# Tuning a helical minibinder against RimM

A tryptophan, the bulkiest of amino acids, sits in a loop near the end of the target, the bacterial ribosome maturation factor RimM. It belongs to a site of strands and loops that a 63-residue minibinder meets with two helices. All structures and binding effects here come from computation, and none from laboratory measurement.

Target sequence: MVLGLITAPYGVRGWVRVKPYTQTPDGLSRYPTWWIGVGGEWRPMRVEGYRVHGRGGIAKLEGCLDRSEAEAYVRCEVAVPRSVLPETGEGEFYWVDLIGLRVESLDGSFLGEVSGILETGAHPVIRVVSERERLIPFVEQVVKEVDLERRVMRVDWGADF

Starting binder: PSLRERFEEARADLVELAELVAGTGMVDAAMEMFRYYERMFAADFPDEVAALERRLRRRLGLQ

Co-folded model of the target and the binder:
Amino acid sequence: MVLGLITAPYGVRGWVRVKPYTQTPDGLSRYPTWWIGVGGEWRPMRVEGYRVHGRGGIAKLEGCLDRSEAEAYVRCEVAVPRSVLPETGEGEFYWVDLIGLRVESLDGSFLGEVSGILETGAHPVIRVVSERERLIPFVEQVVKEVDLERRVMRVDWGADF
Amino acid sequence: PSLRERFEEARADLVELAELVAGTGMVDAAMEMFRYYERMFAADFPDEVAALERRLRRRLGLQ
């Protein structure tokens, strides 16, 4: 399960900036070992430190001692096995579980599939793609049902807003 | 939350959205999201909704 992306070095002592795909910016701090996708190969790496930094995080990975080593991890994906993720509470979802869901309006019109999540202040915005892009706020007034078993999200959103 | 509070949250979300998508291919989709909130709030906050639209259009490079 891909839960983040290494975006840049941070400082000169081997820390990296991470864009988390978890519901909160600190969600990756739960996992003491990350799988890093390096050159098409997944490698387990112990996480020696993680701190929230802005809307993302910074991480210290084992054996990554300076900026030059940190640069080798830029654009590498961060994953954990799905089996180690905690179960979510009622109404809570991992953003990775929303990717690929069919999005239907309440009248049954197909609006597209979830392709991404944009983090805004109070509420996330889901990017829904078909022949065109839609940006739909992930709020209770709009998102009426998320069915991960059937891979469907139902929204109070018009096809031709 | 009160109607005022819901409007303020929507405005903040839209302003942040505009910052994230300015200069991308998602500008039109961002304005569609604004139109959704406009329908909800324009009767109660017409001047503030109009001002919000002008602010979003400026940030997104629209006229």

Each step mutates the baseline, meaning the best design so far, and is compared with it.

## Step 1: D13K

D13, on the binder's first helix, touches the target's A122 and hydrogen-bonds to the backbone of A122 and H123. In which direction, if any, does D13K move predicted binding?

Sharply downward. No reliable bound arrangement emerges. Lysine's length and positive charge probably suit this spot beside the target's backbone poorly.

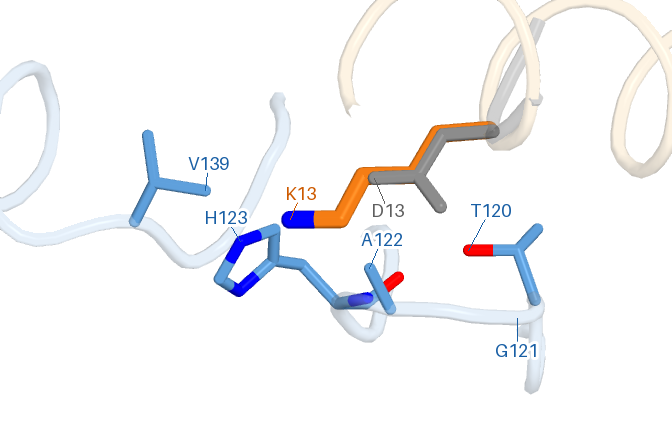
D13K laid onto the earlier design's pose near T120, G121, A122 and H123, with the old side chain gray, the new one orange and target residues blue. Here and below, any dashes link polar atoms that lie close in one sampled model; the text follows the consensus of the predictions, so the two can differ.

## Step 2: M33L

On the binder's second helix, M33 rests against the target's V125, P137 and W157. Would you expect M33L to help engagement?

No, predicted engagement seems unaffected, and M33 stays. Leucine reaches the same residues, although the binder's Y37 loses contact with P137. This nonpolar patch appears to accept either hydrophobic side chain.

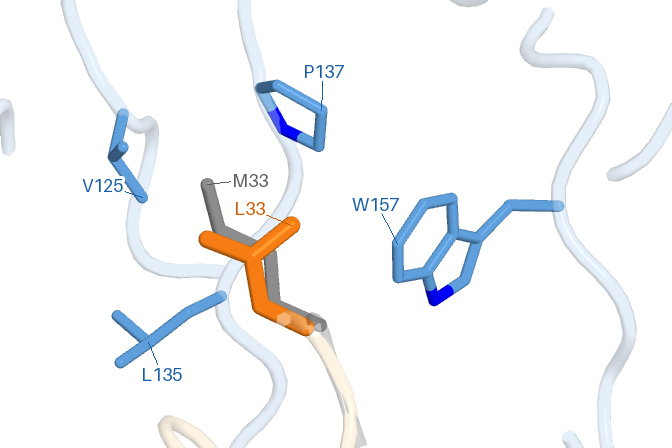
M33L with the target's V125, L135, P137 and W157.

## Step 3: E16T

The binder's E16, on the first helix, touches the target's T120 and hydrogen-bonds to the G121 backbone. Would E16T bind more weakly than the baseline, or more strongly?

More strongly, by prediction, so it is carried forward. Threonine still touches T120 and now hydrogen-bonds to its backbone, while the binder's D13 also meets T120. A shorter side chain may let the helix settle closer to this loop.

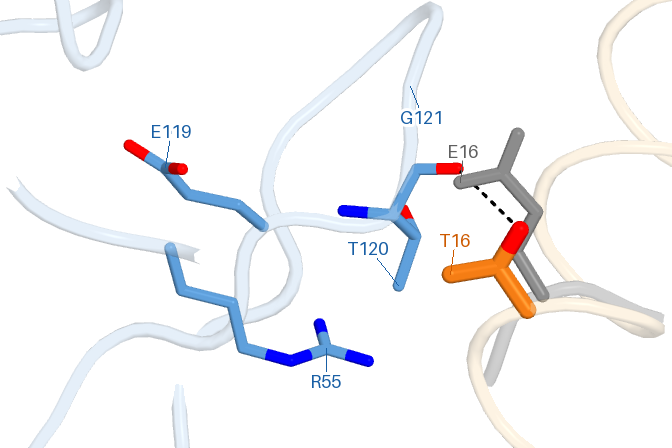
E16T with the target's E119, T120 and G121.

## Step 4: L17E

Next along the binder's helix, L17 lies against the target's T120 and L135. Could L17E cost the binder some grip?

Yes, the predicted grip loosens greatly, and the complex cannot be modelled with confidence. Glutamate would bring a charge against nonpolar L135, likely giving up water with little in return.

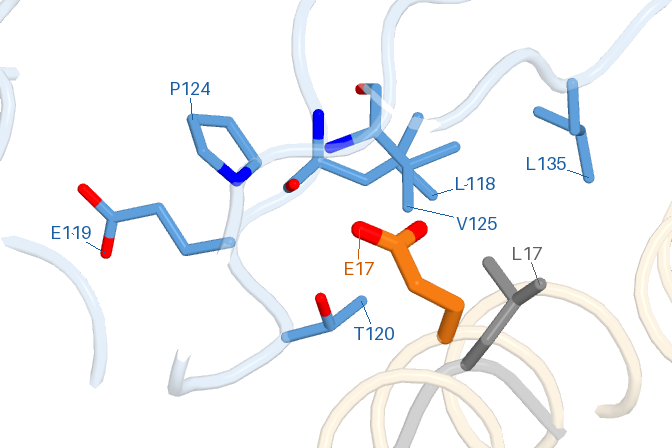
L17E laid onto the earlier design's pose near the target's L118, T120, V125 and L135.

## Step 5: L20D

One turn further on, the binder's L20 contacts the target's L118. Does L20D represent an improvement?

No, it is a large predicted regression. Aspartate makes no lasting contact with the target. The binder's T16 loses its hydrogen bond to T120, though D13 gains contacts with G121 and H123. A short, charged side chain presumably cannot replace the hydrophobic cover over L118.

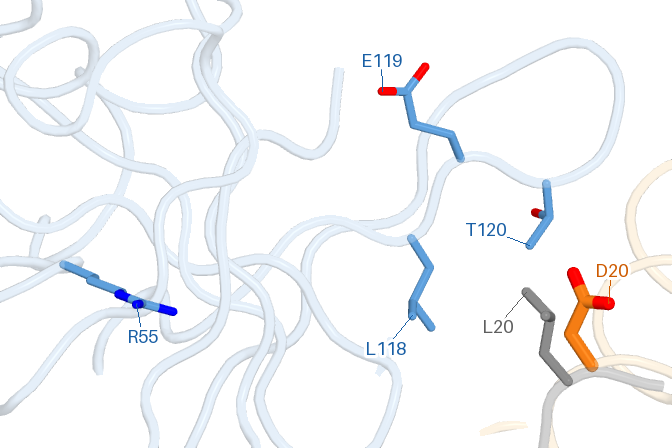
L20D with the target's L118, E119 and T120.

## Step 6: E9D

Earlier in the first helix, the binder's E9 touches the target's A122. How would you characterise the outcome of E9D?

Predicted binding is essentially unchanged, and E9 stays. Aspartate keeps the A122 contact, and the binder's R39 picks up the target's F161. The exact length of this acidic side chain seems to matter little.

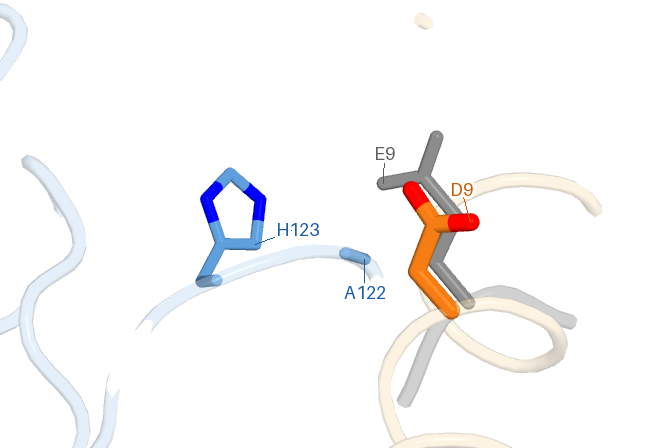
E9D with the target's A122 and H123.

## Step 7: L20M/G25S

The binder's L20 meets the target's L118, while G25, in the loop between the helices, has no persistent partner. Which way, if at all, does L20M/G25S shift binding?

Upward in the prediction, and both mutations enter the baseline. Methionine extends across L118, E119 and T120, and serine hydrogen-bonds to the target's E133. Wider packing and the new polar link could each help, but their shares cannot be separated.

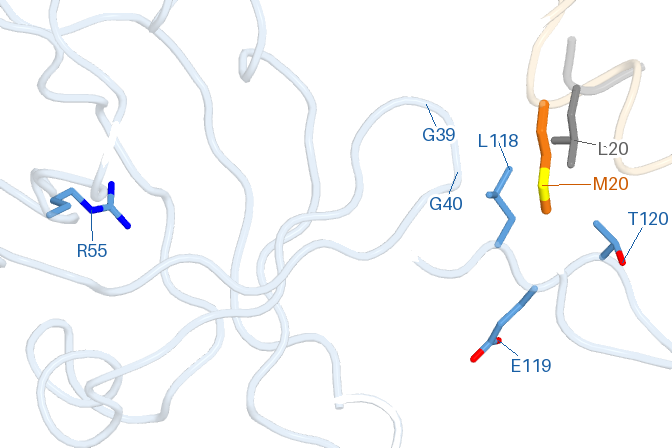
L20M with the target's G40, L118, E119 and T120.

## Step 8: E32K

On the second helix, the binder's E32 forms a salt bridge with the target's R132 and touches F161. Should E32K help the binder engage?

Yes, it is predicted to help, and it is kept. Lysine lies against R132 and F161 and hydrogen-bonds to the backbone of the target's D160, while the binder's M26 loses contact with R127. The new bond may outweigh both the lost salt bridge and the like charge near R132, since exposed salt bridges often contribute little.

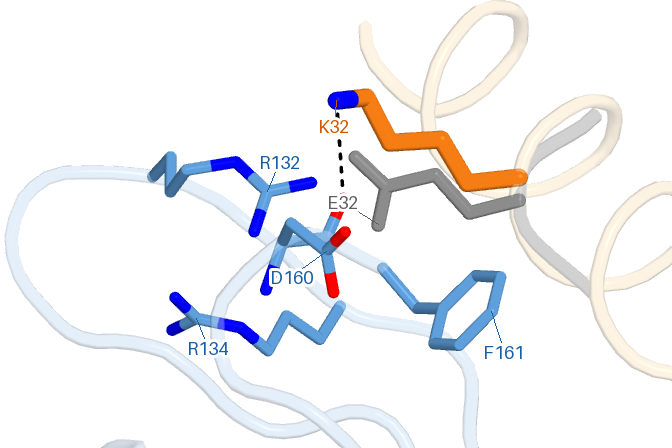
E32K with the target's R132, D160 and F161.

## Step 9: L17M

The binder's L17 still spans the target's T120 and L135. Is L17M likely to bind more weakly or more strongly?

More weakly, according to the prediction, so L17 remains. Methionine holds L135 but lets go of T120, although the binder's M26 regains R127. Hydrophobicity alone seems insufficient here, and leucine's branched shape probably fits better.

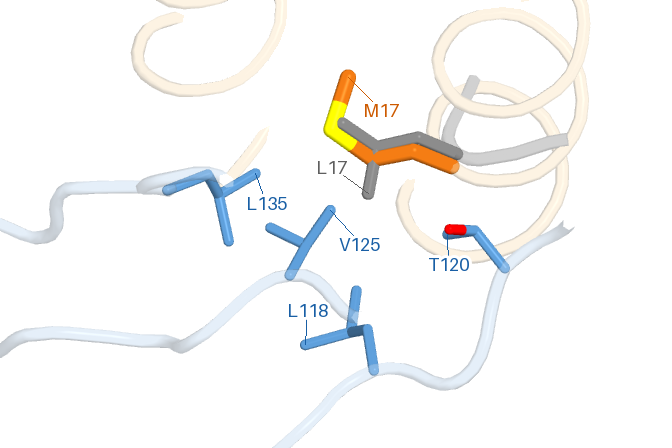
L17M with the target's L118, T120, V125 and L135.

## Step 10: S25D/K32P

The binder's S25 hydrogen-bonds to the target's E133, and K32 contacts R132, F161 and the D160 backbone. Could S25D/K32P loosen the grip?

Yes, the modelled grip loosens severely. Aspartate puts a negative charge beside E133, and proline retains only F161. The binder's T16, M20 and M26 also lose contacts, despite gains at D13 and A29. Charge repulsion and proline's tendency to distort helices are both plausible causes.

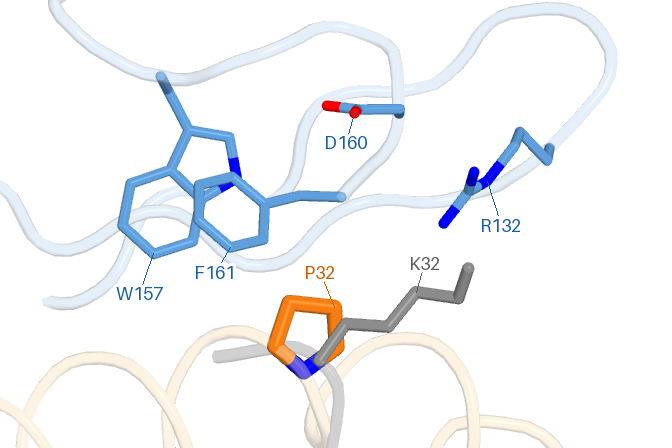
K32P with the target's R132, D160 and F161.

## Step 11: S25G/K32L

The same binder positions change again, starting from S25 bonded to the target's E133 and K32 among R132, D160 and F161. Is S25G/K32L an improvement?

No, predicted binding falls steeply, with no trustworthy placement on the target. Neither glycine nor leucine offers a side-chain hydrogen bond, which may explain the loss, but neither can be blamed alone.

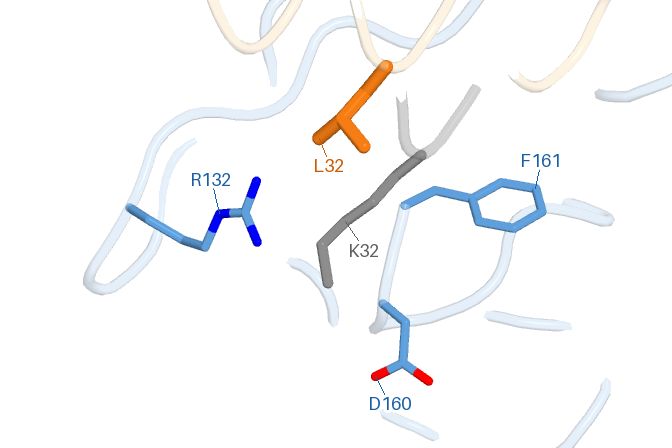
K32L with the target's R132, D160 and F161.

## Step 12: E9Q/Y36V

The binder's E9 touches the target's A122, while Y36, on the second helix, lies against V142, W157 and F161. What outcome do you expect from E9Q/Y36V?

Predicted binding is heavily impaired. Glutamine touches and hydrogen-bonds to the target's H123, but the binder's D13 loses several interactions nearby. Valine keeps W157 and F161 without reaching V142. Removing the aromatic ring may underfill this patch, although the step does not isolate that effect.

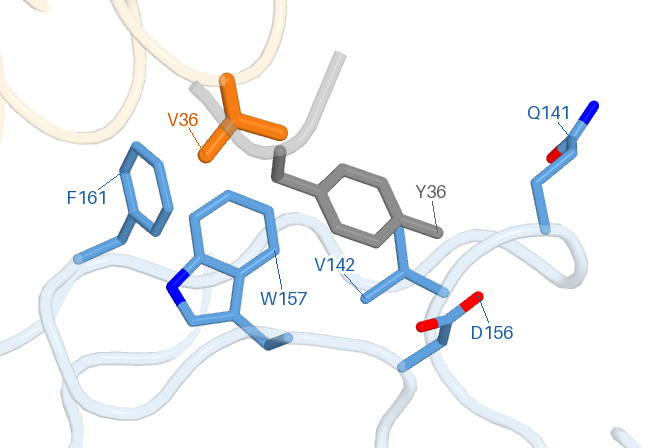
Y36V with the target's V142, W157 and F161.

## Step 13: D13K

In the present baseline, the binder's D13 touches the target's T120 and A122 and hydrogen-bonds to the A122 and H123 backbone. In which direction, if any, does D13K move binding now?

Far downward in the prediction, again without a dependable bound structure. The mutations adopted since step 1 apparently do nothing to accommodate lysine here.

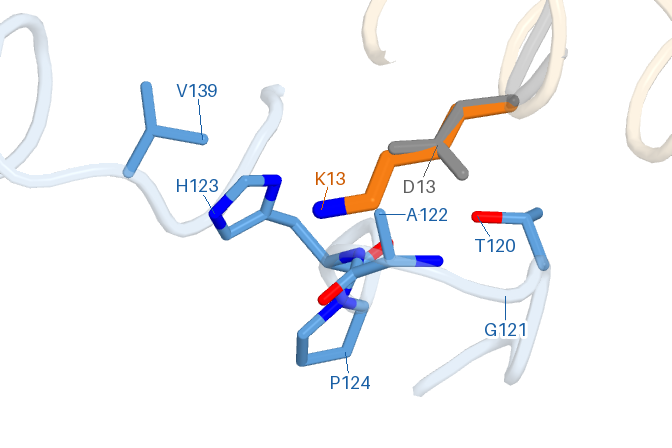
D13K laid onto the earlier design's pose near the target's T120, A122, H123 and P124.

## Step 14: K32H

The binder's K32 sits by the target's R132, touches F161 and hydrogen-bonds to the D160 backbone. Would K32H help engagement?

No, computed engagement is about the same, so K32 stays. Histidine leaves R132 but preserves the F161 contact and the D160 bond. These shared interactions may matter more than a full positive charge.

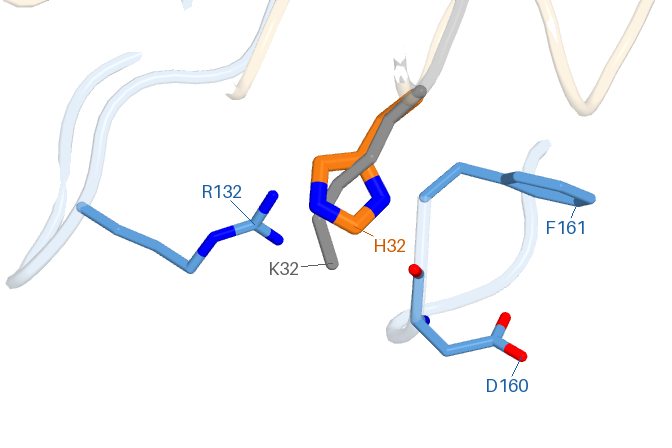
K32H with the target's R132, D160 and F161.

## Step 15: D13I

The binder's D13 still touches the target's T120 and A122 and bonds to the backbone of A122 and H123. Would D13I bind more weakly or more strongly?

More strongly, the prediction says, and it becomes the baseline. Isoleucine rests against H123. The binder's E9 shifts from A122 to H123, M33 gains the target's I136, and T16 loses its hydrogen bond to T120. Compact nonpolar packing on the histidine may repay the lost bonds, and it avoids stripping water from a charge.

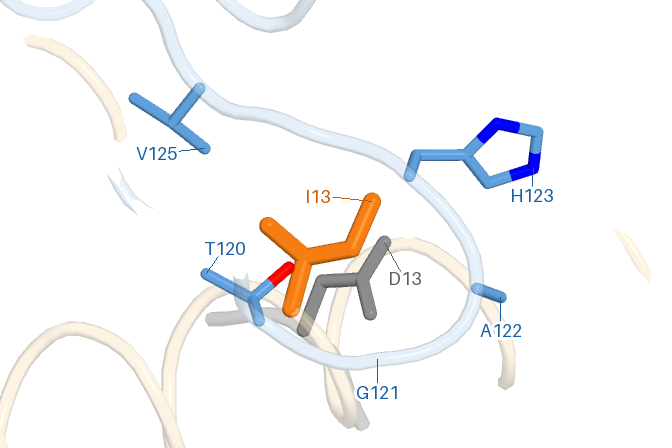
D13I with the target's T120, A122, H123 and V125.

## Step 16: M33Q

The binder's M33 now contacts the target's V125, L135, I136, P137 and W157. Could M33Q cost some grip?

Yes, a great deal of the predicted grip goes, and no convincing complex forms. Glutamine resembles methionine in size, but its amide probably lacks hydrogen-bond partners in this hydrophobic patch, where leucine is tolerated.

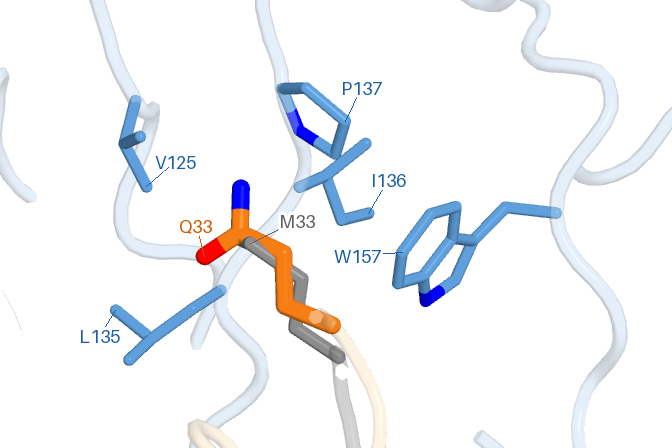
M33Q with the target's V125, L135, I136, P137 and W157.

## Step 17: I13F/L17F

The binder's I13 touches the target's H123, and L17 touches T120 and L135. Does I13F/L17F improve binding?

No, it is predicted to be far worse. Both rings reach further, F13 to T120, H123 and V125, and F17 to L118, T120, V125 and L135. However, the binder's E9 loses H123 and T16 loses T120. Together the rings may prop the helix out of position, so extra contacts need not mean a better fit.

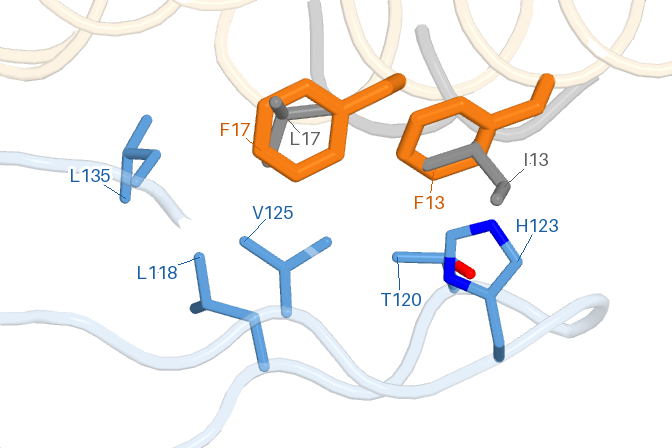
I13F/L17F with the target's L118, T120, H123, V125 and L135.

## What RimM wants from a binder

The best design carries D13I/E16T/L20M/G25S/E32K. It is predicted to bind far better than the starting binder, with a confidently modelled interface.

Final binder: PSLRERFEEARAILVTLAEMVAGTSMVDAAMKMFRYYERMFAADFPDEVAALERRLRRRLGLQ

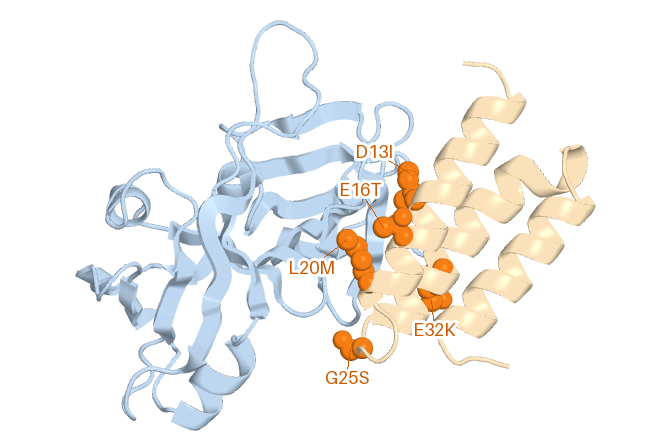
The whole final complex, with the target pale blue, the binder pale orange and side chains that differ from the start as orange spheres.

The predictions favor a hydrophobic centre with carefully sized side chains. On the binder's first helix, that means isoleucine at 13 against the target's H123, leucine at 17 across T120 and L135, and a nonpolar residue at 20 over L118. On the second, it means methionine or leucine at 33 against V125, P137 and W157, and probably the tyrosine at 36 against V142, W157 and F161.

Around this centre, they favor threonine at binder position 16 and lysine or histidine at 32 beside the target's F161, though the bond to D160 is absent from the final model. Serine at 25, facing E133, is supported only together with M20. Position 9 accepts either acidic residue.

The predictions argue against lysine at 13, acids at 17 or 20, methionine at 17 and glutamine at 33. Paired mutations also advise caution with phenylalanines at 13 and 17, a small residue at 36, and giving up the hydrogen-bonding side chains at both 25 and 32.